The target is a STAS/SEC14 domain-containing protein from the bacterial family Hymenobacteraceae.

Its sequence is: MSPSFLDAIALTHRPDLDVLILRWPQPVYSFTTREVYKQVLELAKATNARYWLFDIRSRGRLSKQDVAWLQDSFFPALHGELSHLTHVAYLLSPGHANDPETKASAEQMRTLPWYGKGADFEGFTSETEALHWLKKCQMIEVER

The starting design, a 94-residue minibinder with four helices, is: MDQDKIDKMEEIVSKIAKKKGYSEDTIYIMENIGIAELIKEYLKKNGVKDEKGKRELKYFLGFFPFVEEQKKKLSKKELSDAKEIVDEAFKIFN

This is the structural model for those sequences.
Amino acid sequence: MSPSFLDAIALTHRPDLDVLILRWPQPVYSFTTREVYKQVLELAKATNARYWLFDIRSRGRLSKQDVAWLQDSFFPALHGELSHLTHVAYLLSPGHANDPETKASAEQMRTLPWYGKGADFEGFTSETEALHWLKKCQMIEVER
Amino acid sequence: MDQDKIDKMEEIVSKIAKKKGYSEDTIYIMENIGIAELIKEYLKKNGVKDEKGKRELKYFLGFFPFVEEQKKKLSKKELSDAKEIVDEAFKIFN
């Protein structure tokens, strides 16, 4: 079941790439955020996808409560839900990628206890580079 | 509908529900109940005037049934508490 307020969000799994792709093409009201992430997790569990491309170039601001939920609940739980490290490539607009607050927030998240155990992430302004990074993650884990 | 008002209602409901000791999952449903009521009051007051308002209404009409489904996950006590919490939140919200 997919509520209609999620219709603007594009979520798909590319089995040829083994990448889950989320496209967030416009700002949405904050009550949408947790449902989007729940749909991502449901698809990731159904497809065993641990390599995610999040295209948030046009998403806009998340609420403070949603940011807290992602940091305190969603990402910390991923290891138990998916059994392996999840790699998230964030596709960002150039303005977002160069924003000092965005850079500071990303550095803070890398210090959280779950980082590197449930998920890790990198930011990109090029979809080709983001997909290349995800492929590198896949190749490293195949060798393990 | 102003995203800052949605954020404010969400924060107020969260604070009240946390003090009562509810789980994060239950608090989330209570937040959505409060937000749904806030949106209903906004629509009654402002109506729908233009294409932006029509797109907003489409989002809201999808959200309301979703919240009704979430409410089914709450016990009778939790539903009663949710009503009290949301009523209290509206007194604070202004």

The site combines an aromatic patch, made of the target's Phe5, Tyr29 and Phe31, with a polar flank that includes its Ser30, Arg34, Glu35, Gln65, Asp66 and Ser73. All structures and binding changes described here are computational predictions, not laboratory observations. Each variant is made from the best design so far, called the baseline, and its substitutions are kept only if it improves on that design.

With Q3M and F66N in the binder, the complex is predicted to be far less stable. In the baseline, binder Gln3 hydrogen-bonds to target Ser30, while binder Phe66 rests against target Pro3, Phe5 and Glu35. The variant cannot be placed reliably on the target. Methionine lacks glutamine's amide and asparagine cannot cover what a ring covers, so either substitution could be responsible.

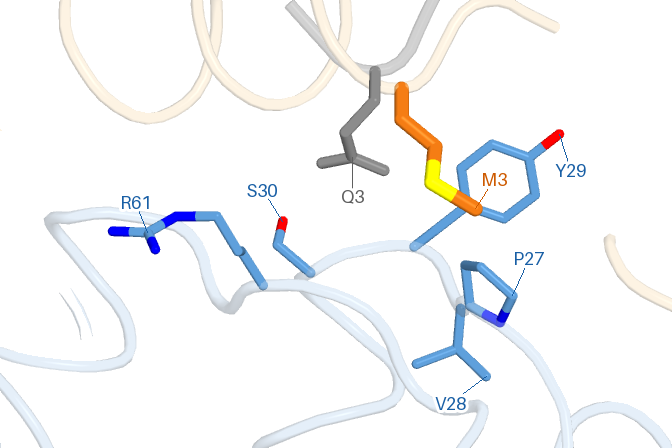
Q3M is shown near target Tyr29 and Ser30, with the old side chain gray, the new one orange and target residues blue. These views use one predicted model apiece and draw its polar contacts as dashes; the text counts only contacts that most of the models share.

Against the baseline, the M1L and E11N variant ranks lower for predicted binding. Binder Leu1 keeps methionine's packing and backbone hydrogen bond with target Tyr29, and binder residue 11 only grazes target Gln65 either way. Nearby, binder Glu10 leaves target Gln65 and replaces binder Asp7 as a partner of target Ser30. These shifts do not clearly explain the loss.

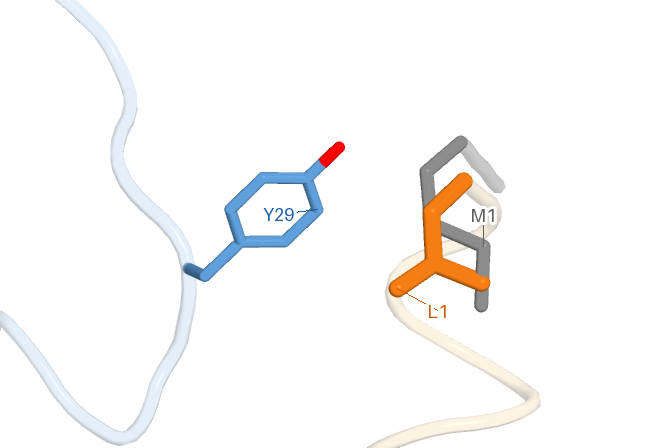
M1L is shown beside target Tyr29.

For M1V, I39H and Y59H, the modelled interface is likely far worse than the baseline's. Binder Ile39 normally leans on target Phe31, and binder Tyr59 lies against target Phe5 while hydrogen-bonding to target Gln26. No dependable arrangement emerges for the variant. Two polar histidines may suit the aromatic patch poorly, though their effects cannot be separated from the valine's.

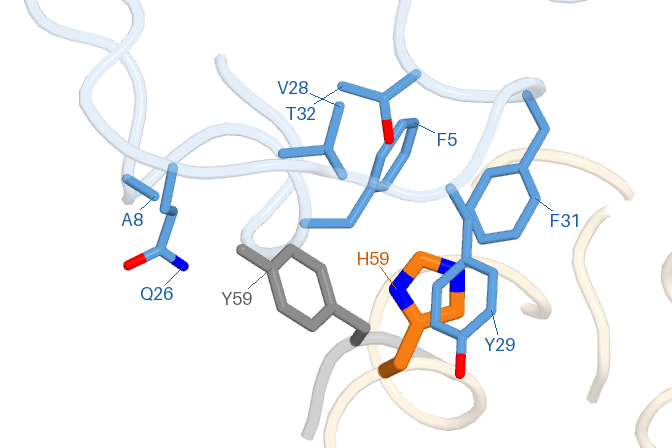
Y59H is overlaid on the earlier design's pose, near target Phe5, Gln26 and Phe31.

The variant carrying D7Q, E11N and Y28R seems to have lower predicted affinity than the baseline. Binder Tyr28, on the second helix, packs against target Arg34 and hydrogen-bonds to target Glu35. Arginine loses that bond and brings two positive charges together, a plausible penalty. Binder Gln7 also gives up aspartate's bond to target Ser30, so the cost may be shared.

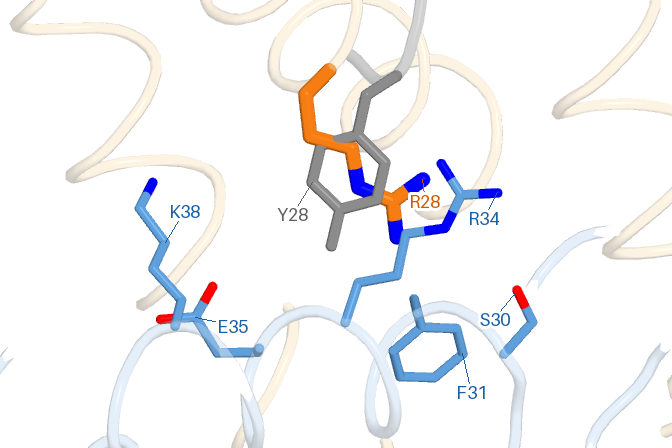
Y28R is shown with target Arg34, Glu35 and Lys38.

Relative to the baseline, S14D and G53S are predicted to favor complex formation. Binder Asp14 just reaches target Gln65, where serine had no lasting contact, and binder residue 53 has no steady partner before or after. Binder Glu10 moves away from the like charge of target Asp66, but that also happened in two weaker variants, so the gain remains largely unexplained. Both substitutions enter the baseline.

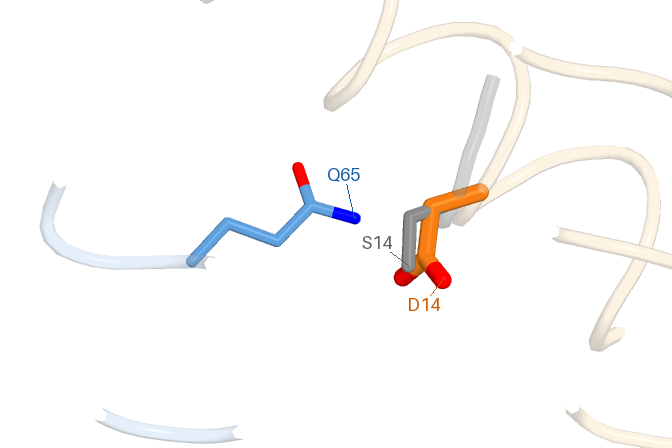
S14D is shown beside target Gln65.

If the binder next acquires E56Y and F63Y, the complex is expected to be more stable. On the third helix, binder Glu56 offered a hydrogen bond to target Tyr29. Tyrosine instead lies against target Pro27 and Tyr29 and bonds to the proline's backbone. Binder residue 63 touches target Phe5 and Phe31 with either ring. Position 56 shows the clearer change, since tyrosine supplies both a flat surface and a hydroxyl, but the gain belongs to the pair, and both are carried forward.

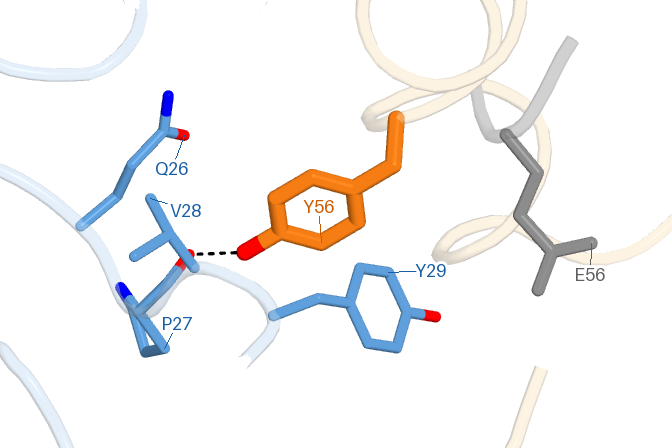
E56Y is shown along the target loop from Gln26 to Tyr29.

The E24D, P65E and F93Y variant ranks far below this baseline for predicted binding. Binder Glu24 hydrogen-bonds to target Ser73, and aspartate, one carbon shorter, loses that contact. Binder Glu65 only brushes target Ser4, and binder Tyr93 stays out of the interface. Elsewhere, binder Lys52 and Phe60 lose their packing with target Tyr29 and Phe31 respectively, suggesting a wider disturbance.

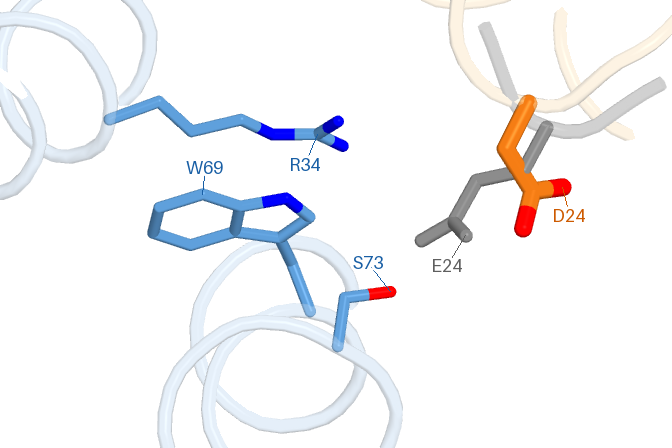
E24D is shown with target Arg34, Trp69 and Ser73.

With E24D and Y63F, the computed interface is likely much poorer than the baseline's. Binder Phe63 still meets target Phe5 and Phe31, but binder Asp24 lacks the bond to target Ser73. The same contacts of binder Lys52 and Phe60 disappear again. This casts suspicion on the shared E24D without isolating it.

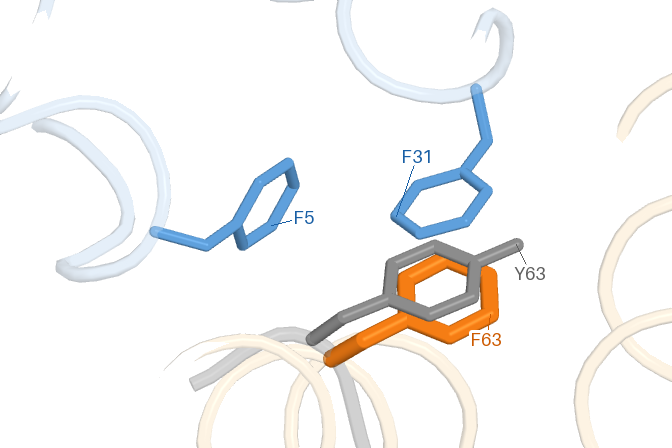
Y63F is shown against target Phe5 and Phe31.

Pairing M9F with E24D gives a predicted affinity far below the baseline's. Binder residue 9 makes no lasting target contact in either form. Binder Asp24 trades the bond to target Ser73 for a salt bridge with target Arg34, while binder Glu10 and Asp14 lose contacts with target Ser63 and Gln65 respectively. A new salt bridge does not guarantee a better interface.

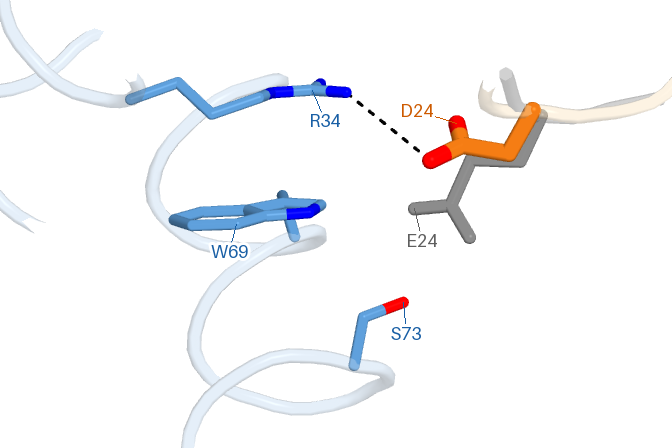
E24D is shown near target Arg34 and Ser73.

F60M and F66K appear, in the model, to strongly disfavor complex formation. In the baseline, binder Phe60 spans target Tyr29 and Phe31, and binder Phe66 covers target Pro3 and Phe5. The variant finds no convincing placement. Flexible methionine and charged lysine probably replace these rings poorly, even with target Glu35 near binder position 66.

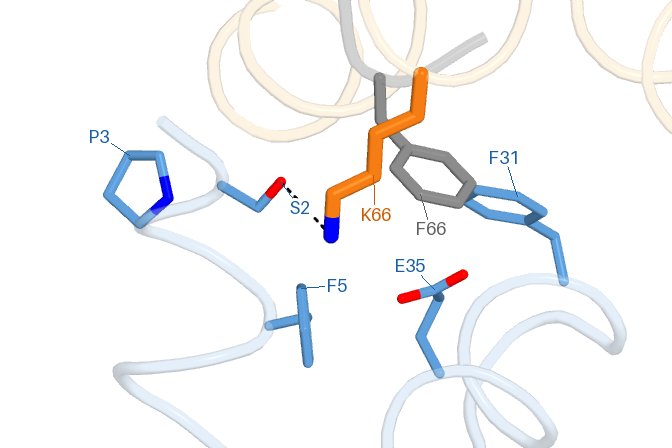
F66K is shown with target Pro3, Phe5 and Glu35.

Given K52L, Y59F and Q70D, the complex is predicted to be much less stable. In the baseline, binder Lys52 rests on target Tyr29, binder Tyr59 now contacts target Phe5 and Ala8, and binder Gln70 has no steady partner. The variant's position is too uncertain to read new contacts from. Phenylalanine keeps the ring at position 59, so the old contacts offer no clear explanation.

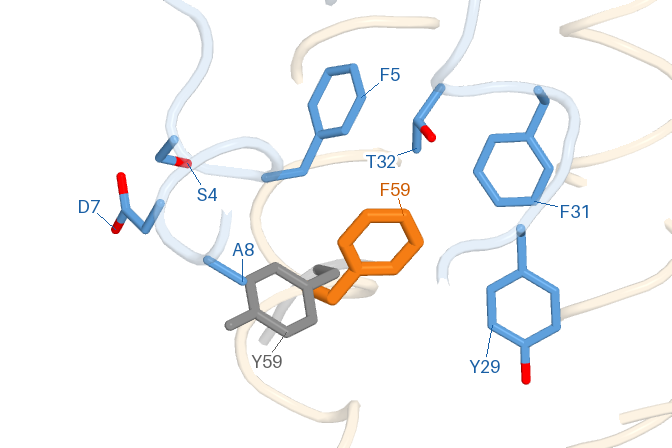
Y59F is shown near target Phe5, Ala8 and Tyr29.

Compared with the baseline, the D2L, D7E and E24K variant ranks far lower for computed binding. Binder Asp2 was only marginally in touch with target Tyr29, but binder Asp7 and Glu24 hydrogen-bonded to target Ser30 and Ser73 respectively. No trustworthy complex results. Lengthening one bonding side chain and reversing the charge of the other, near target Arg34, could both disrupt the polar flank.

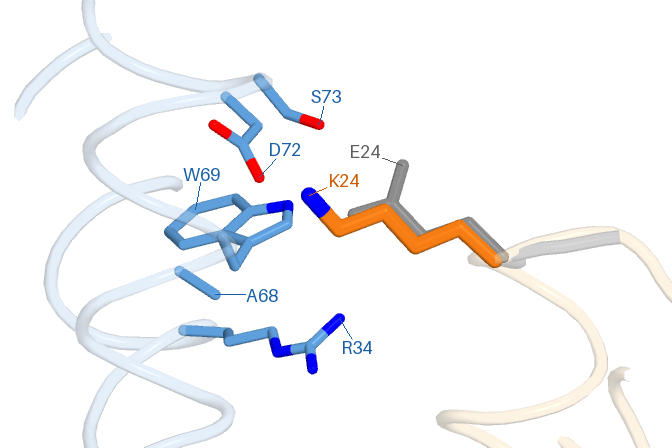
E24K is overlaid on the earlier design's pose, near target Arg34, Asp72 and Ser73.

For D50N and D81E, the predicted interface is likely worse than the baseline's. Neither binder position, one in a loop and one on the fourth helix, steadily touches the target before or after. Binder Lys52 loses its packing against target Tyr29, so an indirect effect is possible.

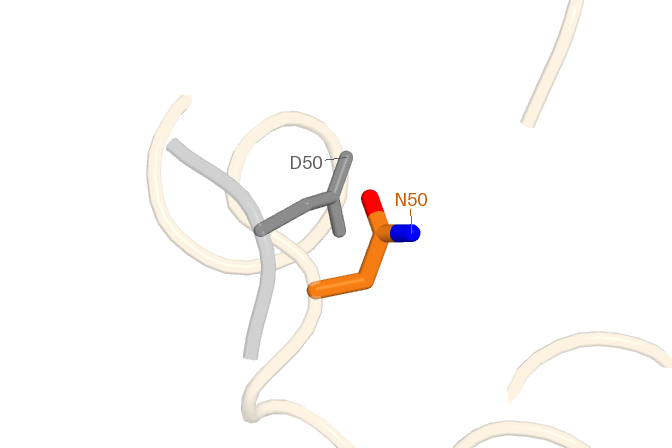
D50N is shown with no target residue close enough to draw.

The I39V and F60D variant's modelled affinity seems far lower than the baseline's. Both original binder residues press on target Phe31, and binder Phe60 also meets target Tyr29. The variant has no well-defined bound position. Valine shortens one hydrophobic contact, and aspartate puts a charge where burial is probably costly.

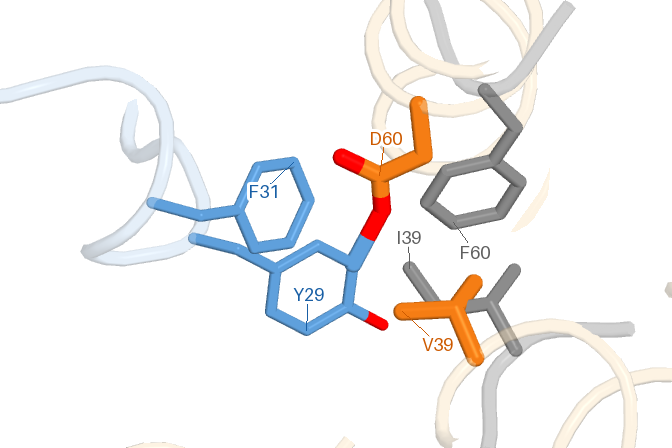
F60D and I39V are shown with target Tyr29 and Phe31.

Together, E10Q, E24D and Y63F are predicted to favor complex formation over the baseline. Binder Gln10 keeps glutamate's hydrogen bond to target Ser63 and its packing against target Gln65, without placing a negative charge beside target Asp66. Binder Asp7 and Glu11 gain packing with target Ser63 and Gln65 respectively, although binder Gln3 lets go of target Ser30. Binder Asp24 only skims target Ser73, and binder Phe63 keeps its aromatic partners.

E24D and Y63F alone fared far worse against this same baseline, so E10Q accounts for the turnaround. Relief of repulsion is a reasonable inference. However, some weaker variants also separated the two charges while losing a contact with target Ser63 or Gln65, so the benefit may lie in removing the charge while keeping both contacts. All three substitutions are carried forward.

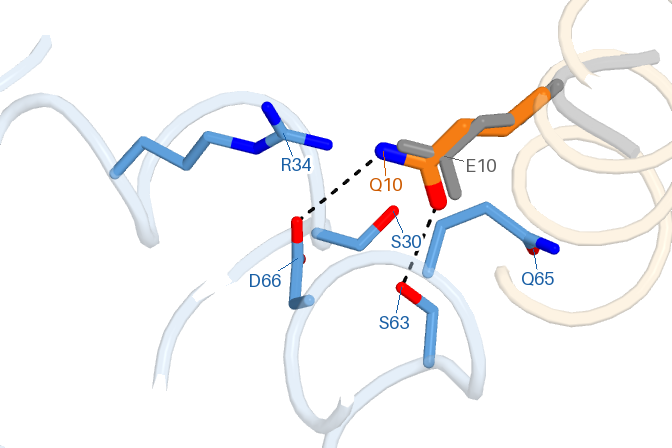
E10Q is shown with target Ser63, Gln65 and Asp66.

Once the binder takes on M9F and Y28I, the complex is expected to be far less stable. Binder Ile28 packs against target Arg34 and Trp69 but cannot make tyrosine's hydrogen bond to target Glu35, which arginine also lost. Binder Phe9 again has no steady target contact, and binder Gln10 loses its bond to target Ser63. The missing hydroxyl may matter, but both variants containing M9F fare badly, so that substitution may contribute too.

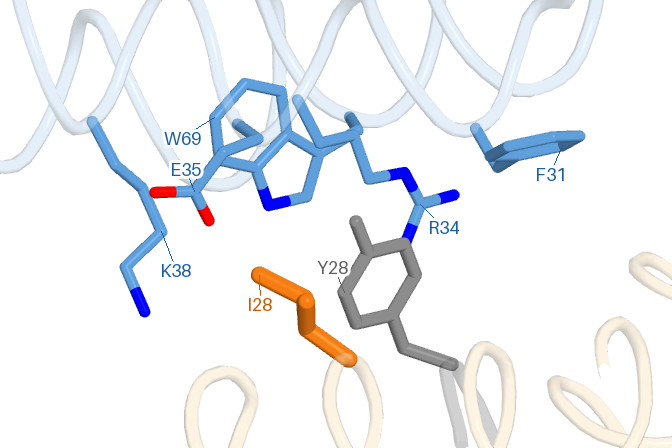
Y28I is shown with target Arg34, Glu35 and Trp69.

The best design overall carries E10Q, S14D, E24D, G53S and E56Y, with binder position 63 back at phenylalanine. Its predicted binding is far better than the starting design's, and its interface is modelled with confidence.

Its sequence is: MDQDKIDKMQEIVDKIAKKKGYSDDTIYIMENIGIAELIKEYLKKNGVKDEKSKRYLKYFLGFFPFVEEQKKKLSKKELSDAKEIVDEAFKIFN

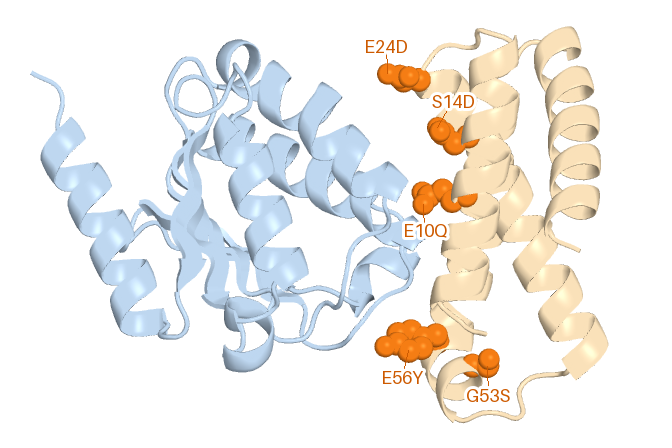
The final complex is shown with the target pale blue, the binder pale orange and side chains that differ from the start as orange spheres.

Against this target, the predictions favor a largely aromatic binder face. The binder's Tyr59, Phe60, Phe63 and Phe66, supported by its Ile39, cover the patch around target Phe5, Tyr29 and Phe31. Binder Tyr56 adds packing and a hydrogen bond at target Pro27, while binder Met1, Gln3 and Ile6 gather around target Tyr29.

On the polar flank, they favor neutral glutamine at binder position 10, facing target Ser63 and Gln65. The best design also keeps binder Asp7 bonded to target Ser30, binder Tyr28 bonded to target Glu35, and binder Glu31 in a salt bridge with target Arg34. Aspartate at binder position 24 appears in an improved variant only alongside E10Q, so it is best regarded as tolerated.

Although most substitutions were tested in groups, the predictions argue against small polar or charged replacements on the aromatic face, positive charge beside target Arg34, and negative charge beside target Asp66.